Mutations at the interface of a minibinder with a CSD domain-containing protein

The binder covers a face of the target, a CSD domain-containing protein, where β-strands present a cluster of aromatic side chains. Lysines, acidic residues and asparagines border this patch from the strands and neighbouring loops. The binder, 83 residues long, lies against it with its second and third helices. All structures and effects on binding described here are computed, and none has been measured.

Target sequence: MKTGTVKFFNESKGYGFITDDLSKEDFFVHVTGLSGGQIQQNDKVEFDTQEGKKGVNAVNVKKV

Starting binder sequence: MSFKEQLEEIARQLEEILKQDFSGNDRQILEIAIEMVKDLADNPGDKIMRRELIKLGRFVIDRFKGNPDVAAVIKKLIDVLSQ

Predicted complex (target, then binder):
């Protein structure tokens, strides 16, 4: 489990990016990877990572 | 140039930059930027798309401030979106 900040989220497209607090890496998040309600720019979140087609994705994302 | 034509030029400039060697996550960020620019070029009156693209542009500038080619093109994008 990791924590981070939502840097960008496009609700109409259903995706965005989360910056990991520790590593400062940016991870792609798709709306299907949310485990809670909606997220928006600047939200603090908990998340896991999972290998995806184009890179490492954020999954099990929930606002904290 | 028209707003649409300026966006189309920006998309072409980003596609040229994408020929550089980027990591998978960085490449994905730039690919999404190109998609959003092209979408707005096809829907130039869409205020929601414009606002979301400005938000993405600010994120990309911050993320790629060590890449002057990306920074220059995204700064141009934000200027175009702010007119």
């Amino acid at each position: 489990m990791k924590t981070g900040t939502v840097k960008f989220f496009n609700e109409s497209k259903g995706y965005g990016f989360i910056t990991d607090d520790l590593s400062k890496e940016d991870f792609f998040v798709h709306v299907t990877g949310l485990s809670g309600g909606q997220i928006q720019q600047n939200d603090k979140v908990e998340f896991d990572t999972q290998e995806g087609k184009k890179g490492v994705n954020a999954v099990n994302v929930k606002k904290v | 140039m028209s707003f649409k034509e300026q966006l189309e030029e920006i998309a072409r400039q980003l596609e040229e930059i994408l020929k550089q060697d980027f990591s998978g996550n960085d490449r994905q960020i730039l690919e999404i930027a190109i998609e959003m620019v092209k979408d707005l070029a096809d829907n130039p009156g869409d205020k929601i798309m414009r606002r979301e693209l400005i938000k993405l542009g600010r994120f990309v500038i911050d993320r790629f401030k060590g890449n002057p080619d990306v920074a220059a093109v995204i700064k141009k994008l934000i200027d175009v979106l702010s007119q």

Each trial mutates the incumbent, the best design so far, and is compared with it. The starting binder is the first incumbent.

Trial 1 makes Q28R in helix 2, where the glutamine rests against target F28 and K54. Predicted binding is essentially unchanged, and the incumbent stays. The arginine keeps those contacts and adds a hydrogen bond to target N57, which seems to bring little net benefit here.

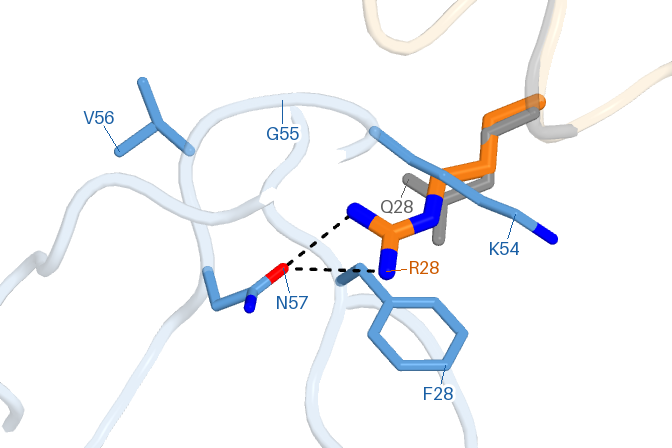
Q28R beside target F28, K54 and N57, with the old side chain in gray, the new one in orange and target residues in blue. Throughout, dashed lines are the polar contacts of just the one model drawn; the description keeps to bonds found in a majority of the models.

Trial 2, Q28F/E52Y, replaces the same glutamine along with a helix 3 glutamate that touches target N10. Predicted affinity falls sharply. The variant cannot be placed reliably on the target, so no contacts explain the loss, and neither aromatic ring can be blamed alone.

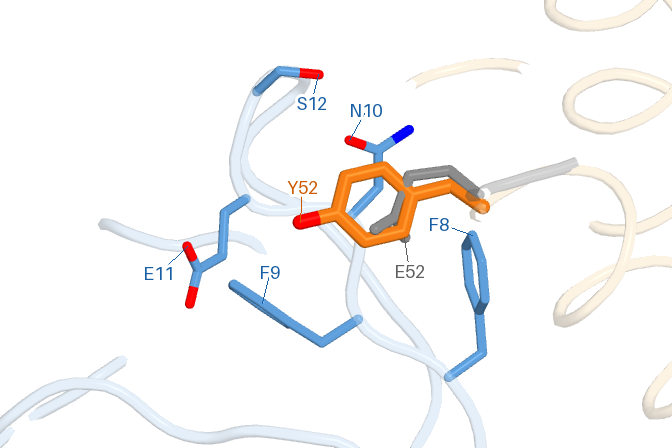
E52Y near target F8, N10 and S12, with the variant laid onto the earlier design's pose.

In trial 3, L56K changes a helix 3 leucine that packs against target F8. The result is a large predicted loss, with no dependable model of the complex. A charged amine is probably a poor substitute for a compact hydrocarbon against this ring, since burying it means stripping away water.

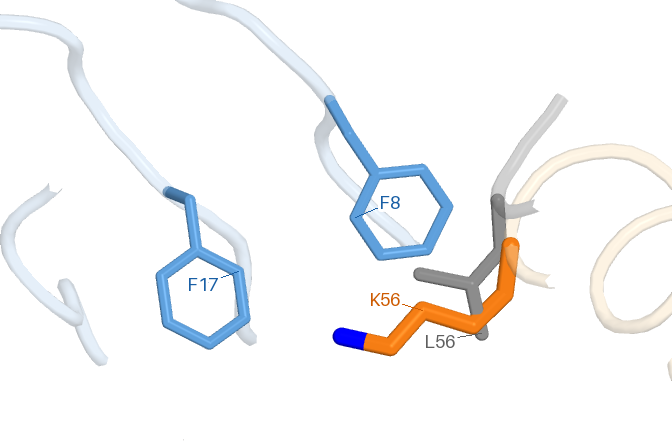
L56K with target F8 and F17.

Trial 4 combines E31L/L56R, replacing a helix 2 glutamate that forms a salt bridge with target K54, and the leucine on target F8. Predicted binding is greatly reduced, and the binding geometry is uncertain. A charge at position 56 may again be costly, although the removal of the salt bridge could also contribute.

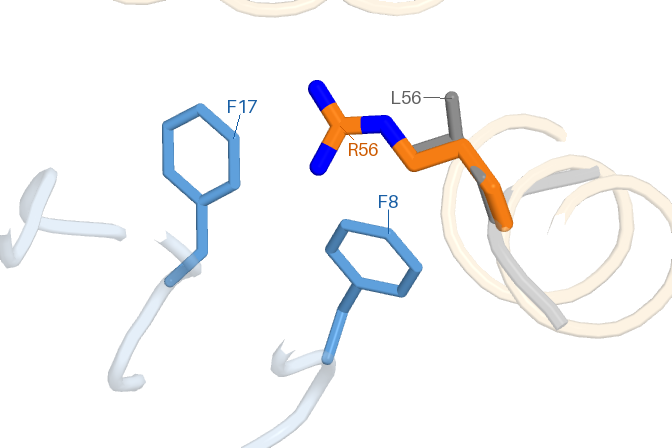
L56R near target F8 and F17, with the variant superimposed on the earlier design's pose.

Trial 5 makes F59Y in helix 3, whose phenylalanine lies among target K7, F8, F17 and D26. Predicted affinity rises, and the variant becomes the incumbent. Tyrosine preserves the packing and donates a hydrogen bond to target D26. The gain likely comes from matching both characters of this site, with a ring for the aromatic patch and a hydroxyl for its acidic edge.

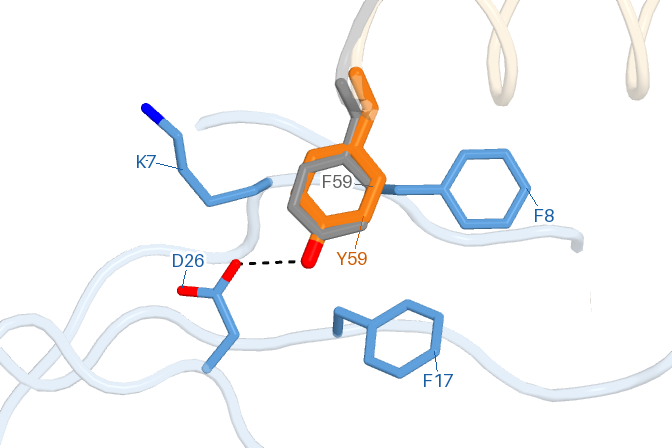
F59Y among target K7, F8, F17 and D26.

In trial 6, E52H alters the glutamate that leans on target N10. Predicted binding is reduced. The histidine still touches N10 and also forms a hydrogen bond to it, so the contacts do not account for the decline.

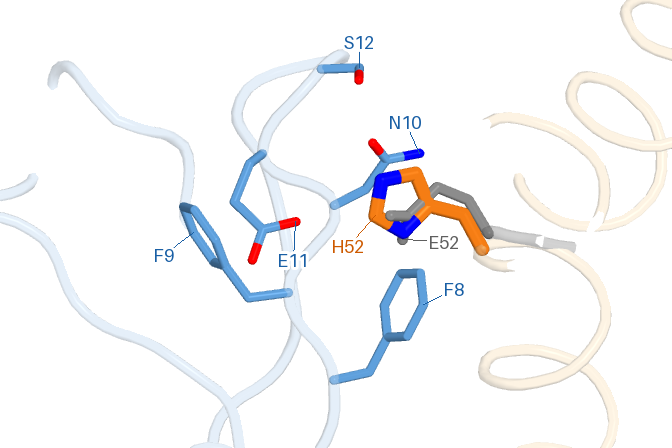
E52H beside target residues F8 through S12.

Trial 7 introduces I32F in helix 2, where isoleucine meets target Y15, F17 and F28. Predicted affinity falls. The phenylalanine keeps Y15 and F17 but trades F28 for target F8, and binder E52 loses contact with target N10. The ring may be too bulky to sit in the middle of the patch without shifting the binder.

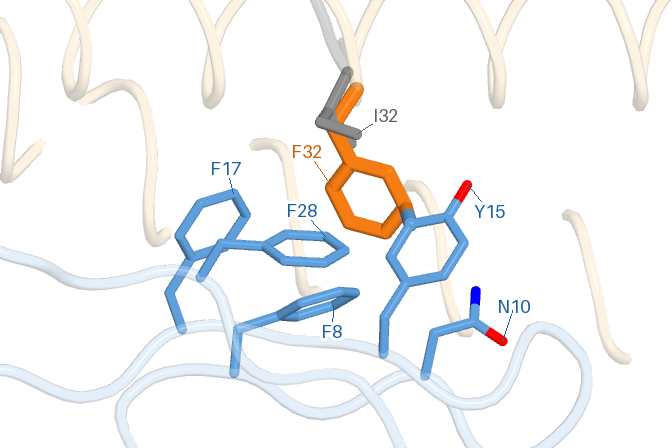
I32F with target F8, Y15, F17 and F28.

Trial 8, L56W, returns to the leucine against target F8. The predicted loss is large, and no trustworthy bound arrangement emerges. Since tryptophan fares as poorly as lysine, charge cannot be the whole explanation, and the position appears to need a side chain that is both nonpolar and moderate in size.

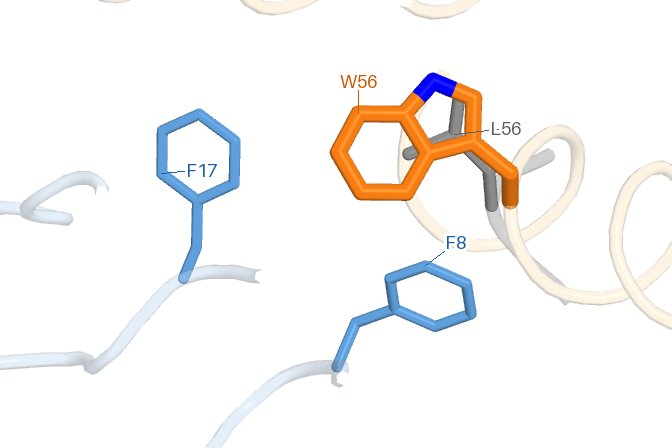
L56W next to target F8 and F17.

In trial 9, N25H replaces a helix 2 asparagine that hydrogen-bonds to the backbone of target D26. Predicted affinity falls steeply. The placement of the binder is too uncertain to show new contacts, but a small amide may fit against the target strand where a ring cannot.

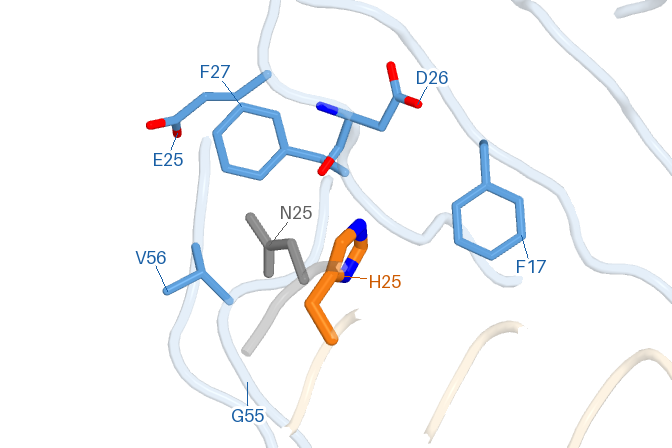
N25H near target E25, D26, F27 and V56.

Trial 10 makes M36D in helix 2, removing a methionine that lies against target F8 and Y15. Predicted binding is greatly improved, and F59Y/M36D becomes the incumbent. The aspartate meets target K13 in a salt bridge and accepts a hydrogen bond from Y15. Although the position borders aromatic rings, a lysine amine and a tyrosine hydroxyl are within reach, and pairing with them seems worth more than the methionine's packing.

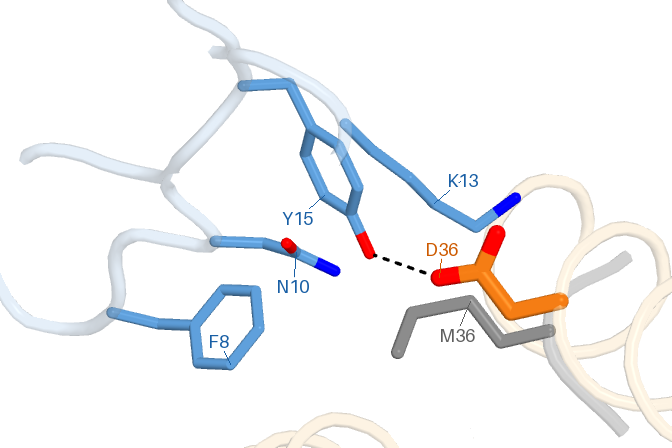
M36D with target F8, N10, K13 and Y15.

Trial 11 repeats N25H in this new background, where the asparagine bonds to target E25 as well as the backbone of target D26. Again the predicted loss is large. Histidine retains the backbone bond and touches target F27, but the E25 bond disappears. Binder Q28 also leaves target K54, and binder R63 loses its bond to the backbone of target K24, suggesting a disturbance that spreads across the interface.

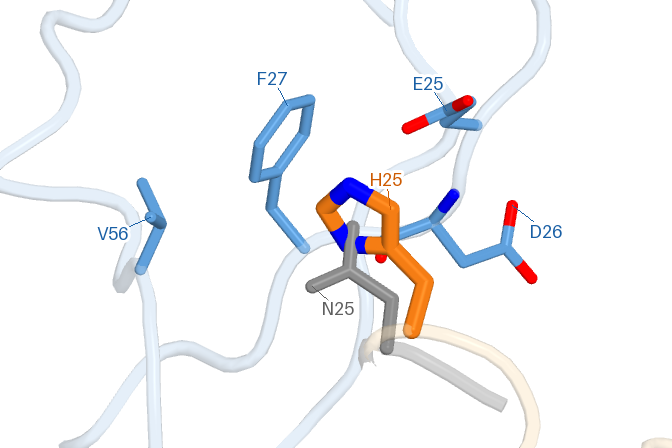
N25H beside target E25, D26, F27 and V56.

Trial 12, N25Y/K55V, changes that asparagine and a helix 3 lysine that packs against target F8 and bonds to the backbone of target F9. Predicted binding is much reduced. The tyrosine touches target F27 and the valine stays on F8, but neither preserves the earlier hydrogen bonds. Binder E52 gains contacts with target S12, while R63 loses some with target K24 and D26. The missing polar interactions are a plausible cause, though the mutations' effects cannot be separated.

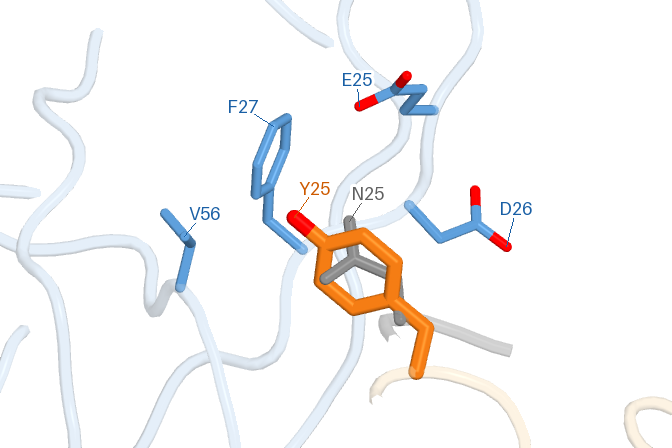
N25Y with target E25, D26, F27 and V56.

In trial 13, I32M/D36P replaces the isoleucine on target Y15, F17 and F28 and the aspartate paired with target K13 and Y15. Predicted affinity falls far below the incumbent's. Methionine reaches the same rings, whereas proline makes no lasting contact, and the salt bridges from binder E35 to target K54 and binder D39 to target K13 are lost. Proline may distort helix 2 besides removing a charge, but it is not tested alone.

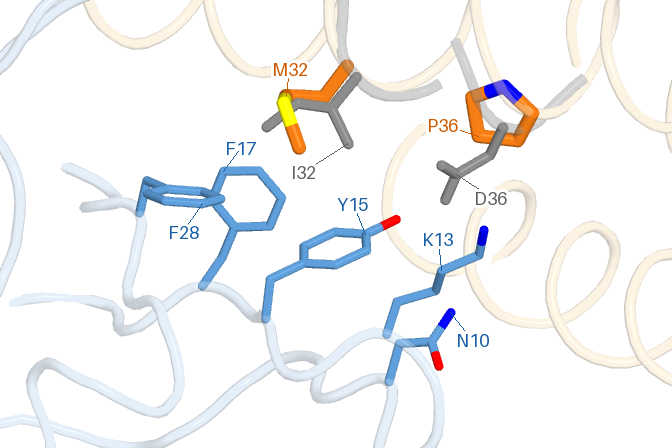
I32M/D36P with target K13, Y15, F17 and F28.

Trial 14 makes N25Y/E35Q, altering the asparagine bonded to target E25 and D26 and the helix 2 glutamate paired with target K54. A large predicted loss follows. The tyrosine bonds to the backbone of target V56, the glutamine finds no steady partner, and binder E31 takes over the bridge to K54. Binder I32 parts from target F17, and R63 again loses contacts with target K24 and D26. Bulk at position 25 is a likely contributor, though E35Q may share the cost.

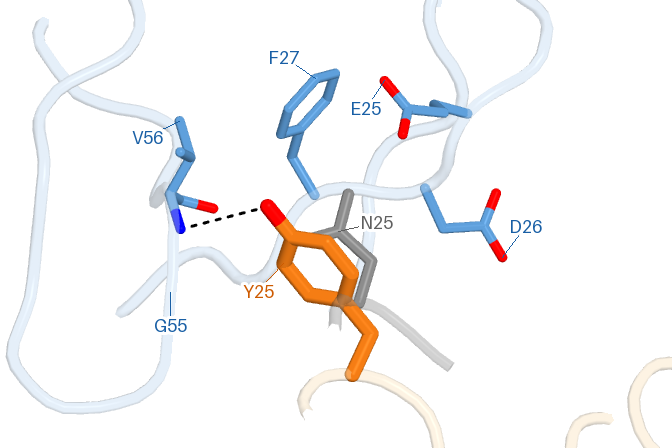
N25Y near target E25, D26, F27, G55 and V56.

Trial 15, Q28R/I32V, changes the glutamine on target F28 and K54 together with the isoleucine on the aromatic patch. There is a predicted gain, and both mutations pass into the incumbent. Arginine adds its bond to target N57 and valine still reaches target Y15, F17 and F28, while binder N25 gives up its bond to the target D26 backbone. The smaller valine may let the helix settle more comfortably. However, Q28R was neutral in a different background and I32V is never tested alone, so the gain belongs to the pair.

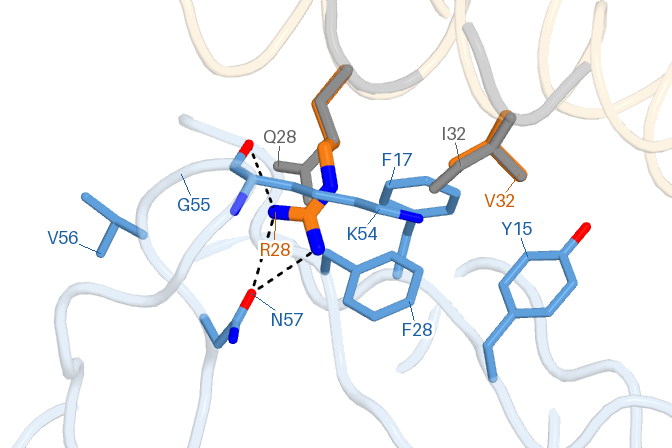
Q28R/I32V with target Y15, F17, F28, K54 and N57.

In trial 16, R28L/D36A removes the arginine that contacts target F28, K54 and N57 and the aspartate that engages target K13 and Y15. Predicted binding is reduced. Leucine keeps the packing without the N57 bond, and alanine only grazes Y15. Binder N25 also switches from target E25 to the target D26 backbone. Losing the aspartate's polar contacts probably matters, given trial 10, but its share is not isolated.

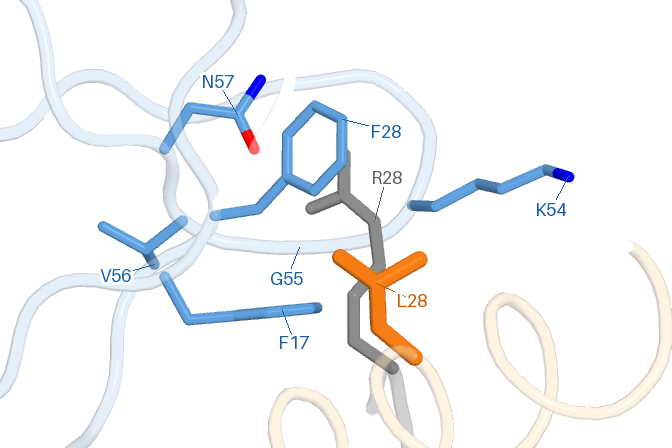
R28L beside target F28, K54 and N57.

Trial 17 reverses a charge with E35K, at the glutamate bridged to target K54. Predicted affinity holds about level, and the incumbent is retained. The lysine gives up the bridge and sits near the like charge of target K13. This tolerance suggests that the bridge contributes little, perhaps because water screens these flexible side chains.

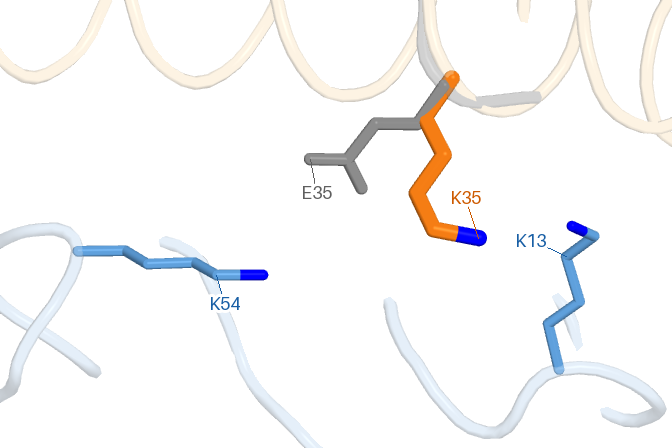
E35K with target K13 and K54.

Trial 18 makes N25L, at an asparagine now hydrogen-bonded to target E25. Predicted affinity falls. Leucine packs against target F17 and D26, but binder V32 loses target F17 and F28, and R63 loses its bond to the target K24 backbone. Because leucine is close to asparagine in shape, polarity appears to matter here as well as size.

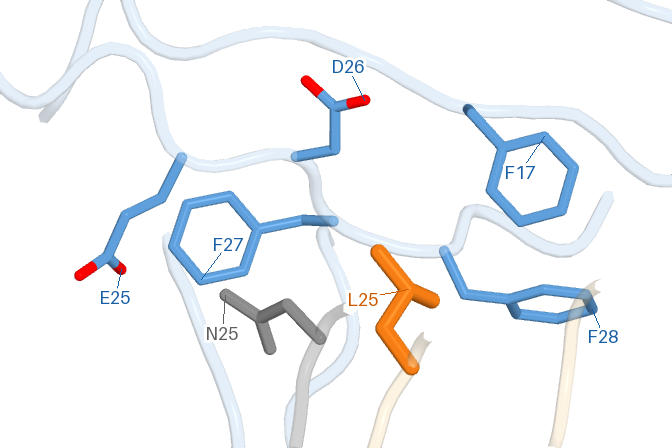
N25L among target F17, E25, D26, F27 and F28.

The best design overall is the trial 15 variant, which carries Q28R/I32V/M36D/F59Y. Its predicted binding is greatly improved over the start, and its interface is modelled with confidence.

Final binder sequence: MSFKEQLEEIARQLEEILKQDFSGNDRRILEVAIEDVKDLADNPGDKIMRRELIKLGRYVIDRFKGNPDVAAVIKKLIDVLSQ

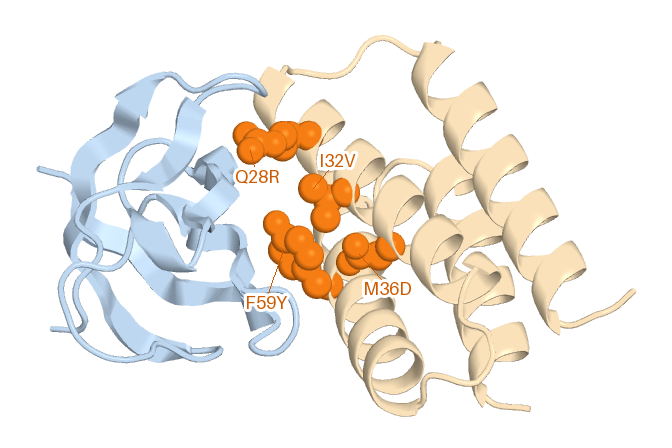
The whole final complex, with the target in pale blue, the binder in pale orange and the side chains of Q28R/I32V/M36D/F59Y as orange spheres.

For this target, the predictions favor compact nonpolar side chains over the aromatic patch, surrounded by polar groups matched to its rim. At the centre, binder I29 covers target F17, V32 spans target Y15, F17 and F28, and L56 rests on target F8. The best-supported gains are at the rim, with aspartate at binder position 36 for target K13 and Y15, and tyrosine at 59 to pack on the rings while bonding to target D26. Position 25 favors the small, polar asparagine over every replacement tried, and arginine at 28 is favored in company with valine at 32. Binder D39 pairs with target K13, and R63 with target E25 and D26, although these positions, like 29, are not varied.

The predictions disfavor rings or leucine at binder position 25, phenylalanine at 32, histidine at 52, and positive charge or great bulk at 56. Variants that replace D36 also fare poorly, though each carries a second mutation. Position 35 tolerates a reversed charge, and an added hydrogen bond does not by itself ensure a predicted gain.